The target is an FHA domain-containing protein from Leptotrichia, possibly a single domain of it.

Target sequence: MVGWLVCIAGAEKGKDFKIVSERNFLGRGEGMDIRIEGDMNISRKNHCSISYNPKNREFYITPGDANGLIYLSDEAVYNTRQLQSFDTLEIGESKFVFVEFCGQNFDWSKDKTKES

Starting minibinder: HPPADLRVLRAEARPIGPPYYDRHGRRVRPYLFRLEVELPDGRRVVHEEEVEVERVSERLVRQMAEAVLMAEYGVSHREARALVAEAGEIRAIN

The predicted pose of the binder on its target:
Amino acid sequence: MVGWLVCIAGAEKGKDFKIVSERNFLGRGEGMDIRIEGDMNISRKNHCSISYNPKNREFYITPGDANGLIYLSDEAVYNTRQLQSFDTLEIGESKFVFVEFCGQNFDWSKDKTKES
Amino acid sequence: HPPADLRVLRAEARPIGPPYYDRHGRRVRPYLFRLEVELPDGRRVVHEEEVEVERVSERLVRQMAEAVLMAEYGVSHREARALVAEAGEIRAIN
Repeated sequence: MVGWLVCIAGAEKGKDFKIVSERNFLGRGEGMDIRIEGDMNISRKNHCSISYNPKNREFYITPGDANGLIYLSDEAVYNTRQLQSFDTLEIGESKFVFVEFCGQNFDWSKDKTKES
Repeated sequence: HPPADLRVLRAEARPIGPPYYDRHGRRVRPYLFRLEVELPDGRRVVHEEEVEVERVSERLVRQMAEAVLMAEYGVSHREARALVAEAGEIRAIN
């Protein structure tokens, strides 16, 4: 688990969703890594995806095949965009906050290789 | 829901099991995150979440508390940070 996607508005409000290393596919259908069940404006499969690159410790959002646009901090996402911790995402009718547990702001190598 | 009437009494993460390797080969440990909040009417509410991370820190505990406050009480991130800044206790236990 490398981060959270936390629903702050919409049908899943109050729920958090685990983000794991590499690709996390978001949709309302069975088998999605991040499954949002109560929003019919979210595509069943691959509405978007959230990725964590363990080599550079960066997070990205990539739009999928959904008809509806997704918004990152009120800006429409047409292509892969980098996520920053506490960025807000609007997906379907739902709003989320993204939280990083692993990233440039949480340098785990600091605890293994660096002085205090 | 007026955010100024909420108080964070404590936020804590503590281990609830031994470390293990996840499906991606990362060494992680299960932690219980616990957030205790006093509501405007004086009631105390506890929010708990299980997370799998390599380590916890006070910074991570603060961020988890901020996210839960935004999700459960509809406060902005700025408001959540202000509430957590006034928390009675912040603990990260490895």

All structures and binding effects here are computed predictions, and none of these binders has been made or tested.

## Step 1: E49I+R59K

E49I+R59K leaves predicted binding about the same. On the binder's fourth strand, I49 keeps the glutamate's contact with target W4 and removes a negative charge near target D16. In the first helix, K59 still touches target F106 but loses the arginine's contact with target N105, including a backbone hydrogen bond. The effects may cancel, or both may be small. The starting sequence remains the working design.

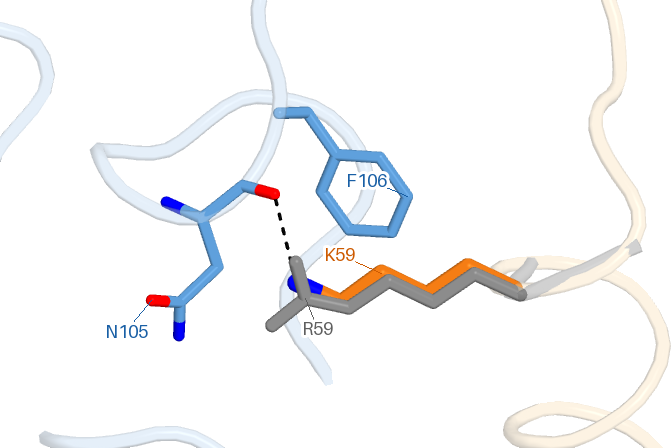
R59K near target N105 and F106, with the old side chain gray, the new one orange and target residues blue. Only one of the repeated predictions is pictured each time, with dashes for its possible hydrogen bonds; the text follows the consensus of the predictions, so the two can differ.

## Step 2: V51L+L60N

With V51L+L60N, computed binding goes down. Binder V51, on the fourth strand, rests against target M1, W4 and F101, and leucine loses W4. In the first helix, N60 adds a hydrogen bond to the backbone of target F101 but gives up the leucine's contact with target F106. Binder M70 also parts from target V97. The new bond probably cannot repay the lost nonpolar packing, and the pair is dropped.

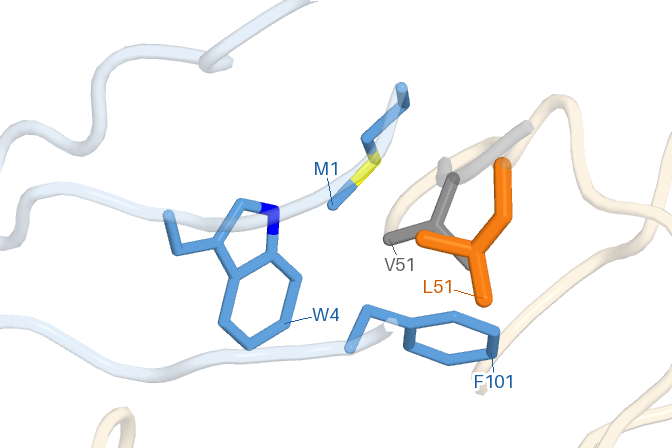
V51L with target M1, W4 and F101.

## Step 3: R23E+A67G

R23E+A67G is predicted to impair binding severely, and the variant has no reliable placement on the target. Binder R23, in a loop, only grazes target V20 and D33, though a glutamate there could be repelled by D33. Binder A67, in the first helix, sits against target W4 and F86. Glycine removes that methyl group and tends to loosen a helix, so either replacement could be responsible. Neither is kept.

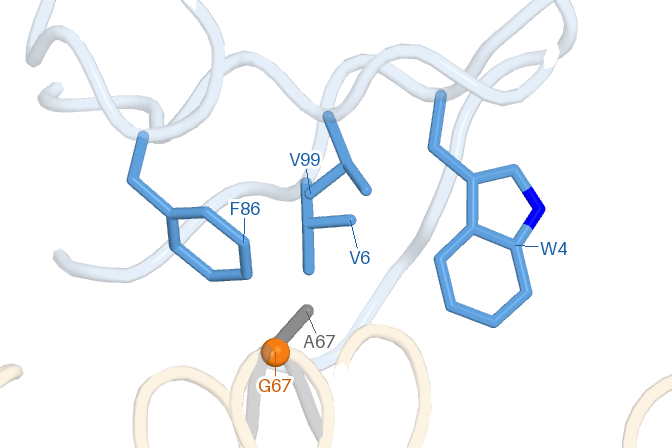
A67G, laid onto the earlier design's pose, with target W4, V6, F86 and V99.

## Step 4: E54I+A71V

The E54I+A71V variant is a much poorer predicted binder and is set aside. Binder loop residue E54 only brushes target W108, and isoleucine finds no lasting partner. A71, in the first helix, lies just within reach of target V6, C7, I8, K13 and G14. Valine presses on V6, while binder R59 loses its hydrogen bond to target N105 and binder L60 leaves target F106. Extra bulk at 71 may lever the helix out of place, although this pair cannot establish that.

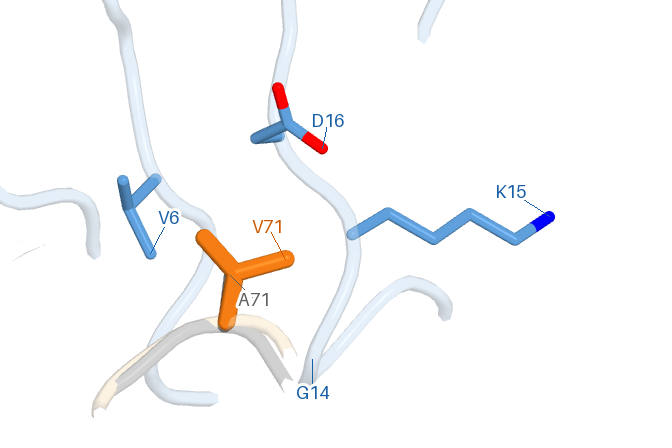
A71V, with the old binder laid onto the new pose, beside target V6, G14, K15 and D16.

## Step 5: E50I+V51Y

E50I+V51Y comes out far behind in the prediction, with no dependable bound arrangement. Both positions are on the binder's fourth strand. E50 has only a marginal contact with target K18, and isoleucine would remove any attraction between their charges. Tyrosine may be too large for the space V51 fills among target M1, W4 and F101. Both enlargements at 51 accompany a loss, but neither is tested alone. The working design is unchanged.

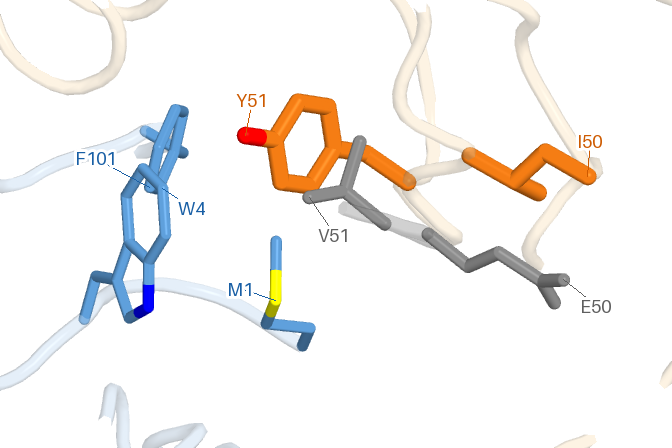
V51Y and E50I, with target M1, W4 and F101.

## Step 6: E49Y

E49Y is predicted to improve binding greatly. The binder's glutamate touches target W4 but holds its charge close to target D16. Tyrosine keeps W4, lies against D16 and hydrogen-bonds to the backbone of target G14. Binder A71 also settles against target I8. Since isoleucine removed the charge in step 1 with no net gain, the benefit probably comes from the ring's reach and its polar tip. This variant becomes the working design.

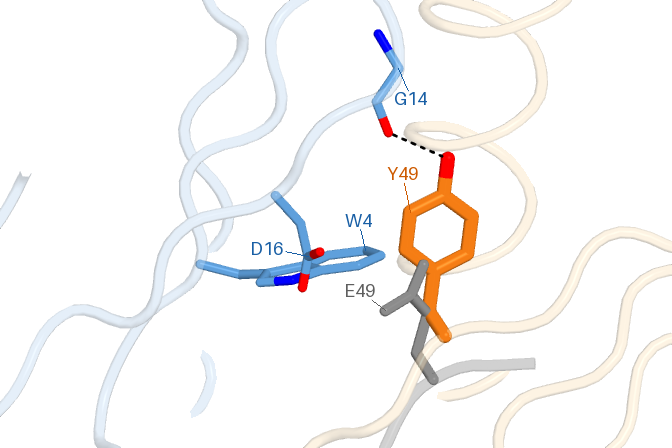
E49Y with target W4, G14 and D16.

## Step 7: M70F

Computed binding falls sharply with M70F, and the complex cannot be modelled with confidence. In the working design, M70 extends from the binder's first helix to target I8, F86 and V97. Phenylalanine is also hydrophobic, so the likely difficulty is shape: a rigid ring cannot bend between these side chains as methionine can. Methionine stays.

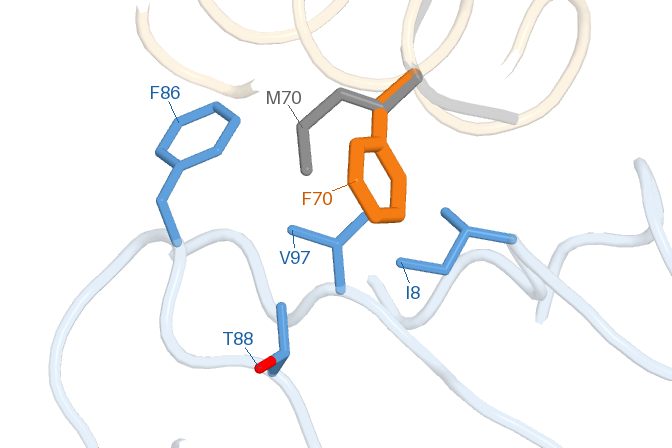
M70F, laid onto the earlier design's pose, with target I8, F86, T88 and V97.

## Step 8: M70H

M70H is predicted to be very harmful, leaving the binder's position uncertain. Histidine offers the nonpolar patch of target I8, F86 and V97 a smaller ring, with nitrogens that need polar partners. Two different rings now fare badly as single replacements, which suggests that this site needs a flexible, nonpolar chain. The working design keeps M70.

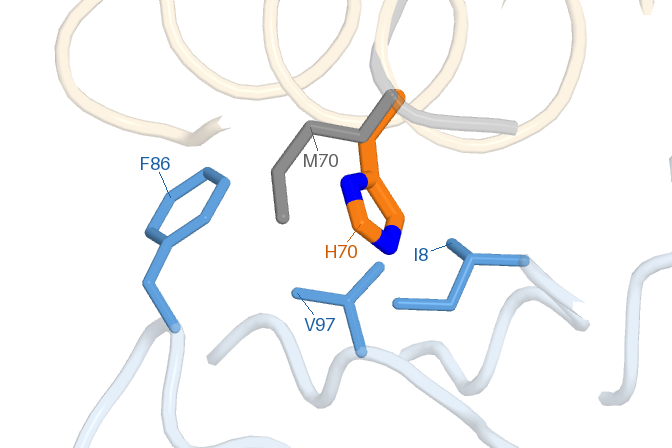
M70H, laid onto the earlier design's pose, with target I8, F86 and V97.

## Step 9: Y49L+S57W

Y49L+S57W makes a far poorer predicted binder. Leucine at binder position 49 retains target W4 but loses the D16 contact and the hydrogen bond to G14. In a binder loop, W57 reaches target F101, where serine only skimmed target W108. Meanwhile binder H24, R26 and V51 lose target S21, V2 and F101, respectively. Giving up the tyrosine probably matters, and the tryptophan may also crowd V51 away from F101. Neither replacement is carried forward.

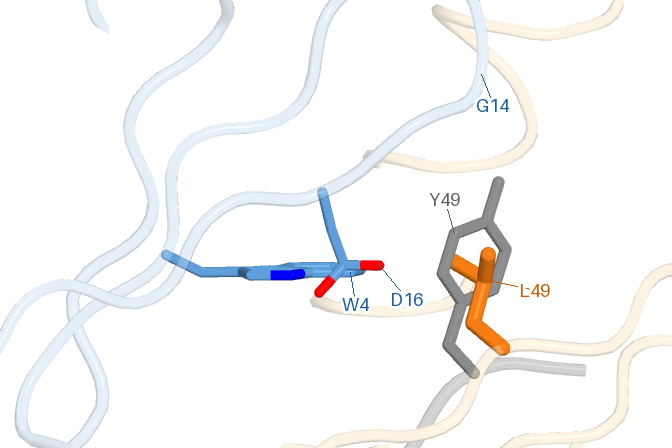
Y49L with target W4, G14 and D16.

## Step 10: Y49N+M70S

Under Y49N+M70S, computed binding drops steeply and no trustworthy complex emerges. Asparagine can form hydrogen bonds, but at binder position 49 it is probably too short to cover target W4 and reach target G14. Serine at 70 would leave target I8, F86 and V97 largely uncovered. With both sites changed, the loss cannot be apportioned, and Y49 and M70 remain.

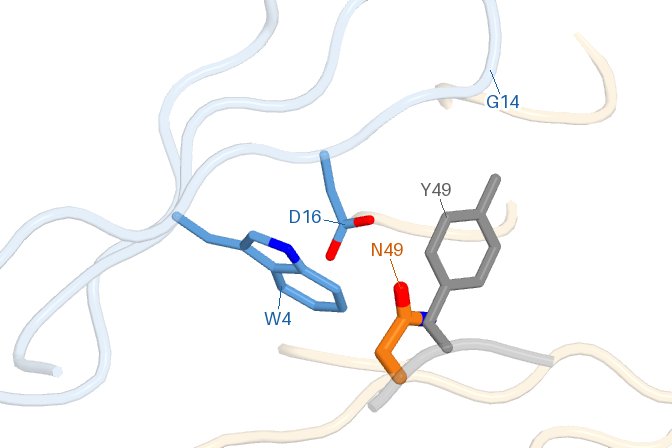
Y49N with target W4, G14 and D16.

## Step 11: A71L

A71L is predicted to impair binding strongly. The binder's alanine sits against target I8, whereas leucine meets target V6, G14 and D16, and the binder shifts. Binder Y49 loses its hydrogen bond to G14, M70 leaves I8, and R26 leaves target V2. The larger side chain appears to win its contacts by displacing more useful ones, consistent with the valine in step 4. Alanine is retained.

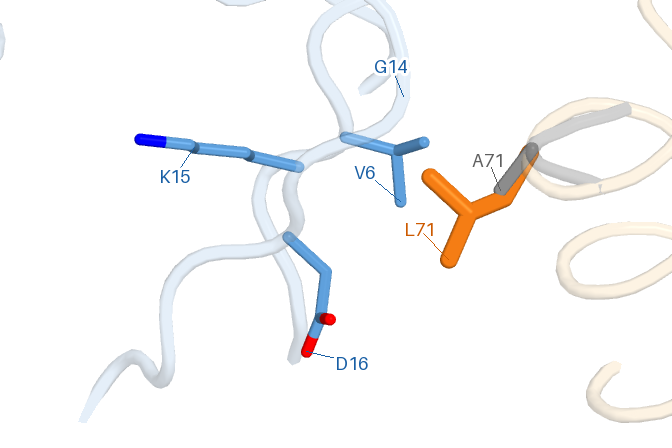
A71L, with the old binder laid onto the new pose, beside target V6, G14, K15 and D16.

## Step 12: M64D

M64D falls well behind in the prediction, and its docking is unresolved. From the binder's first helix, M64 bridges the rings of target W4 and F101. Aspartate is shorter and charged, so it would probably both break that packing and bury a charge with no partner. It is not adopted.

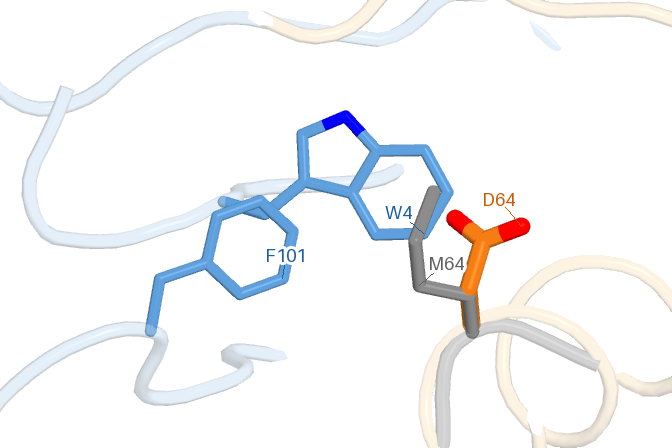
M64D, laid onto the earlier design's pose, with target W4 and F101.

## Step 13: H24S+Q63D

H24S+Q63D is a better predicted binder and becomes the working design. S24, in a binder loop, keeps the histidine's contact with target S21, and D63, in the first helix, keeps the glutamine's contact with target F86. Binder R23 gains target V20, while binder L60 loses target F106. These contacts do not clearly explain the gain, and neither replacement can be credited alone. Aspartate is tolerated at 63, unlike at 64, perhaps because this position is more open to water.

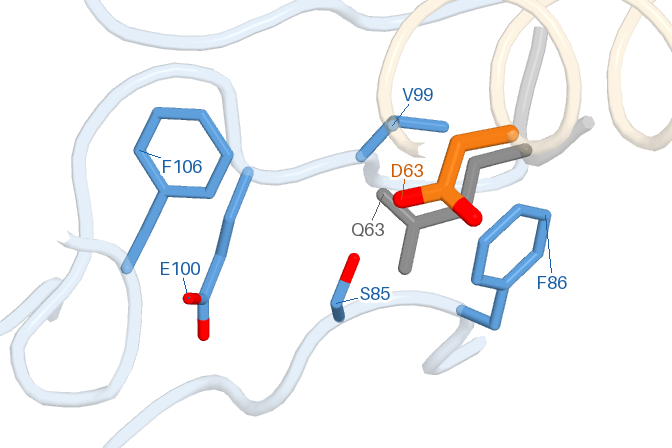
Q63D with target S85, F86, V99, E100 and F106.

## Step 14: E66L

E66L is predicted to be harmless but no help. Glutamate and leucine at this position in the binder's first helix both touch target F86, and with leucine, binder M70 loses its own contact with that ring. The extra hydrophobicity may simply trade one contact for another. The working design keeps E66.

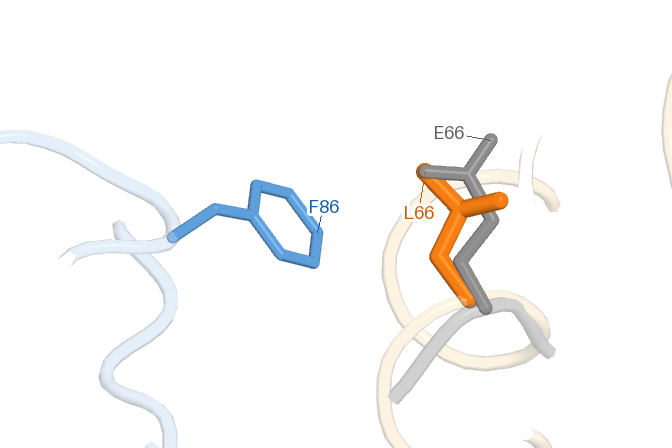
E66L with target F86.

## Step 15: A67L+N94Y

A67L+N94Y sends computed binding far down, with no convincing fit to the target. Binder N94, the last residue of the chain, has no consistent target contact to lose. A67 now rests on target W4, and leucine may be too bulky to let the helix lie that close. This makes position 67 the likelier cause, though it is not isolated. Both replacements are discarded.

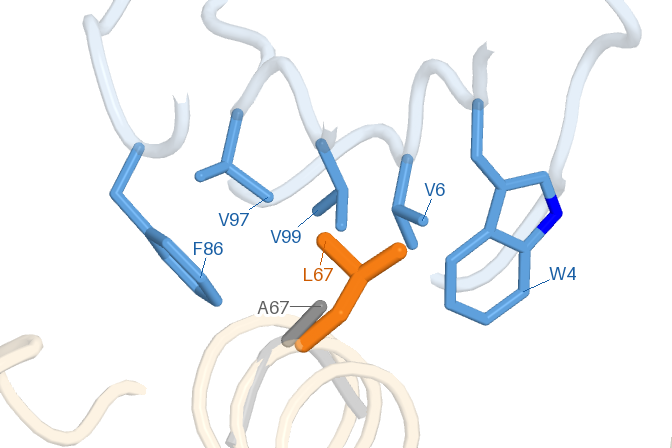
A67L, laid onto the earlier design's pose, with target W4, V6, F86, V97 and V99.

## Step 16: E52I+A67V

E52I+A67V comes out behind in the prediction and is not kept. On the binder's fourth strand, E52 makes a backbone hydrogen bond with target M1 and a salt bridge with target K18, whereas isoleucine hardly reaches either. Binder V67 adds target V6, V97 and V99 to the W4 contact, and binder L60 regains target F106. However, binder R23, R26 and A71 lose target V20, V2 and I8, respectively. The loss may reflect the missing polar bonds, a helix nudged by valine, or both.

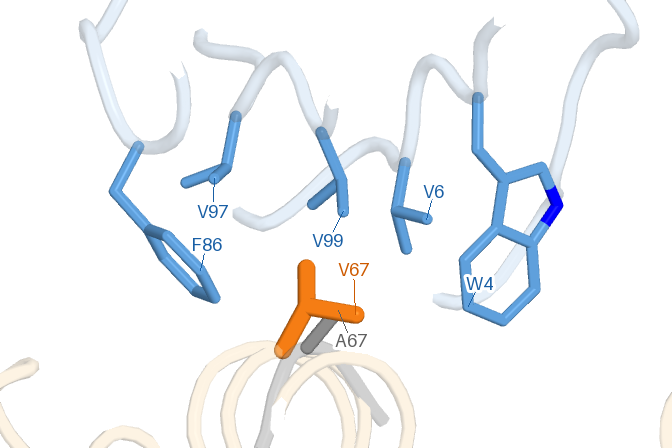
A67V with target W4, V6, F86, V97 and V99.

## The resulting design

The best design is the one from step 13, carrying H24S+E49Y+Q63D. It is a far better predicted binder than the start, with a confidently modelled interface.

Final sequence: HPPADLRVLRAEARPIGPPYYDRSGRRVRPYLFRLEVELPDGRRVVHEYEVEVERVSERLVRDMAEAVLMAEYGVSHREARALVAEAGEIRAIN

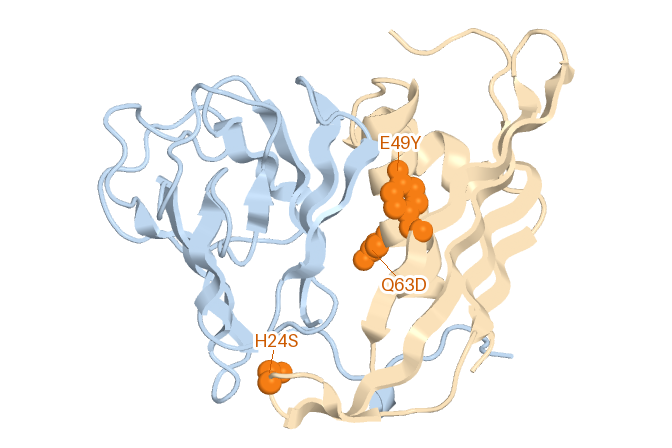
The whole final complex, with the target pale blue, the binder pale orange and side chains that differ from the start as orange spheres.

## What this target wants

The predictions favor a close nonpolar fit over target W4, F86 and F101, supplied by the binder's fourth strand and first helix. Binder V51, V53, L60, M64 and V68 cover W4 and F101, and a flexible methionine at 70 meets F86 and V97. Alanine is the favored choice at 71 and, on evidence from paired replacements only, at 67.

Around that core, the predictions most clearly favor tyrosine at binder position 49, which spans target W4 and D16 and bonds to the G14 backbone. Binder E52 looks worth keeping for its links to target M1 and K18. S24 and D63 are favored as a pair, and position 66 accepts glutamate or leucine.

The predictions argue against a negative charge at binder position 64, rings at 70 and extra bulk at 71. Less certainly, they disfavor larger residues at 51 and 67, glycine at 67, and shorter side chains in place of Y49. A new contact deserves caution here whenever it comes with the loss of established ones elsewhere.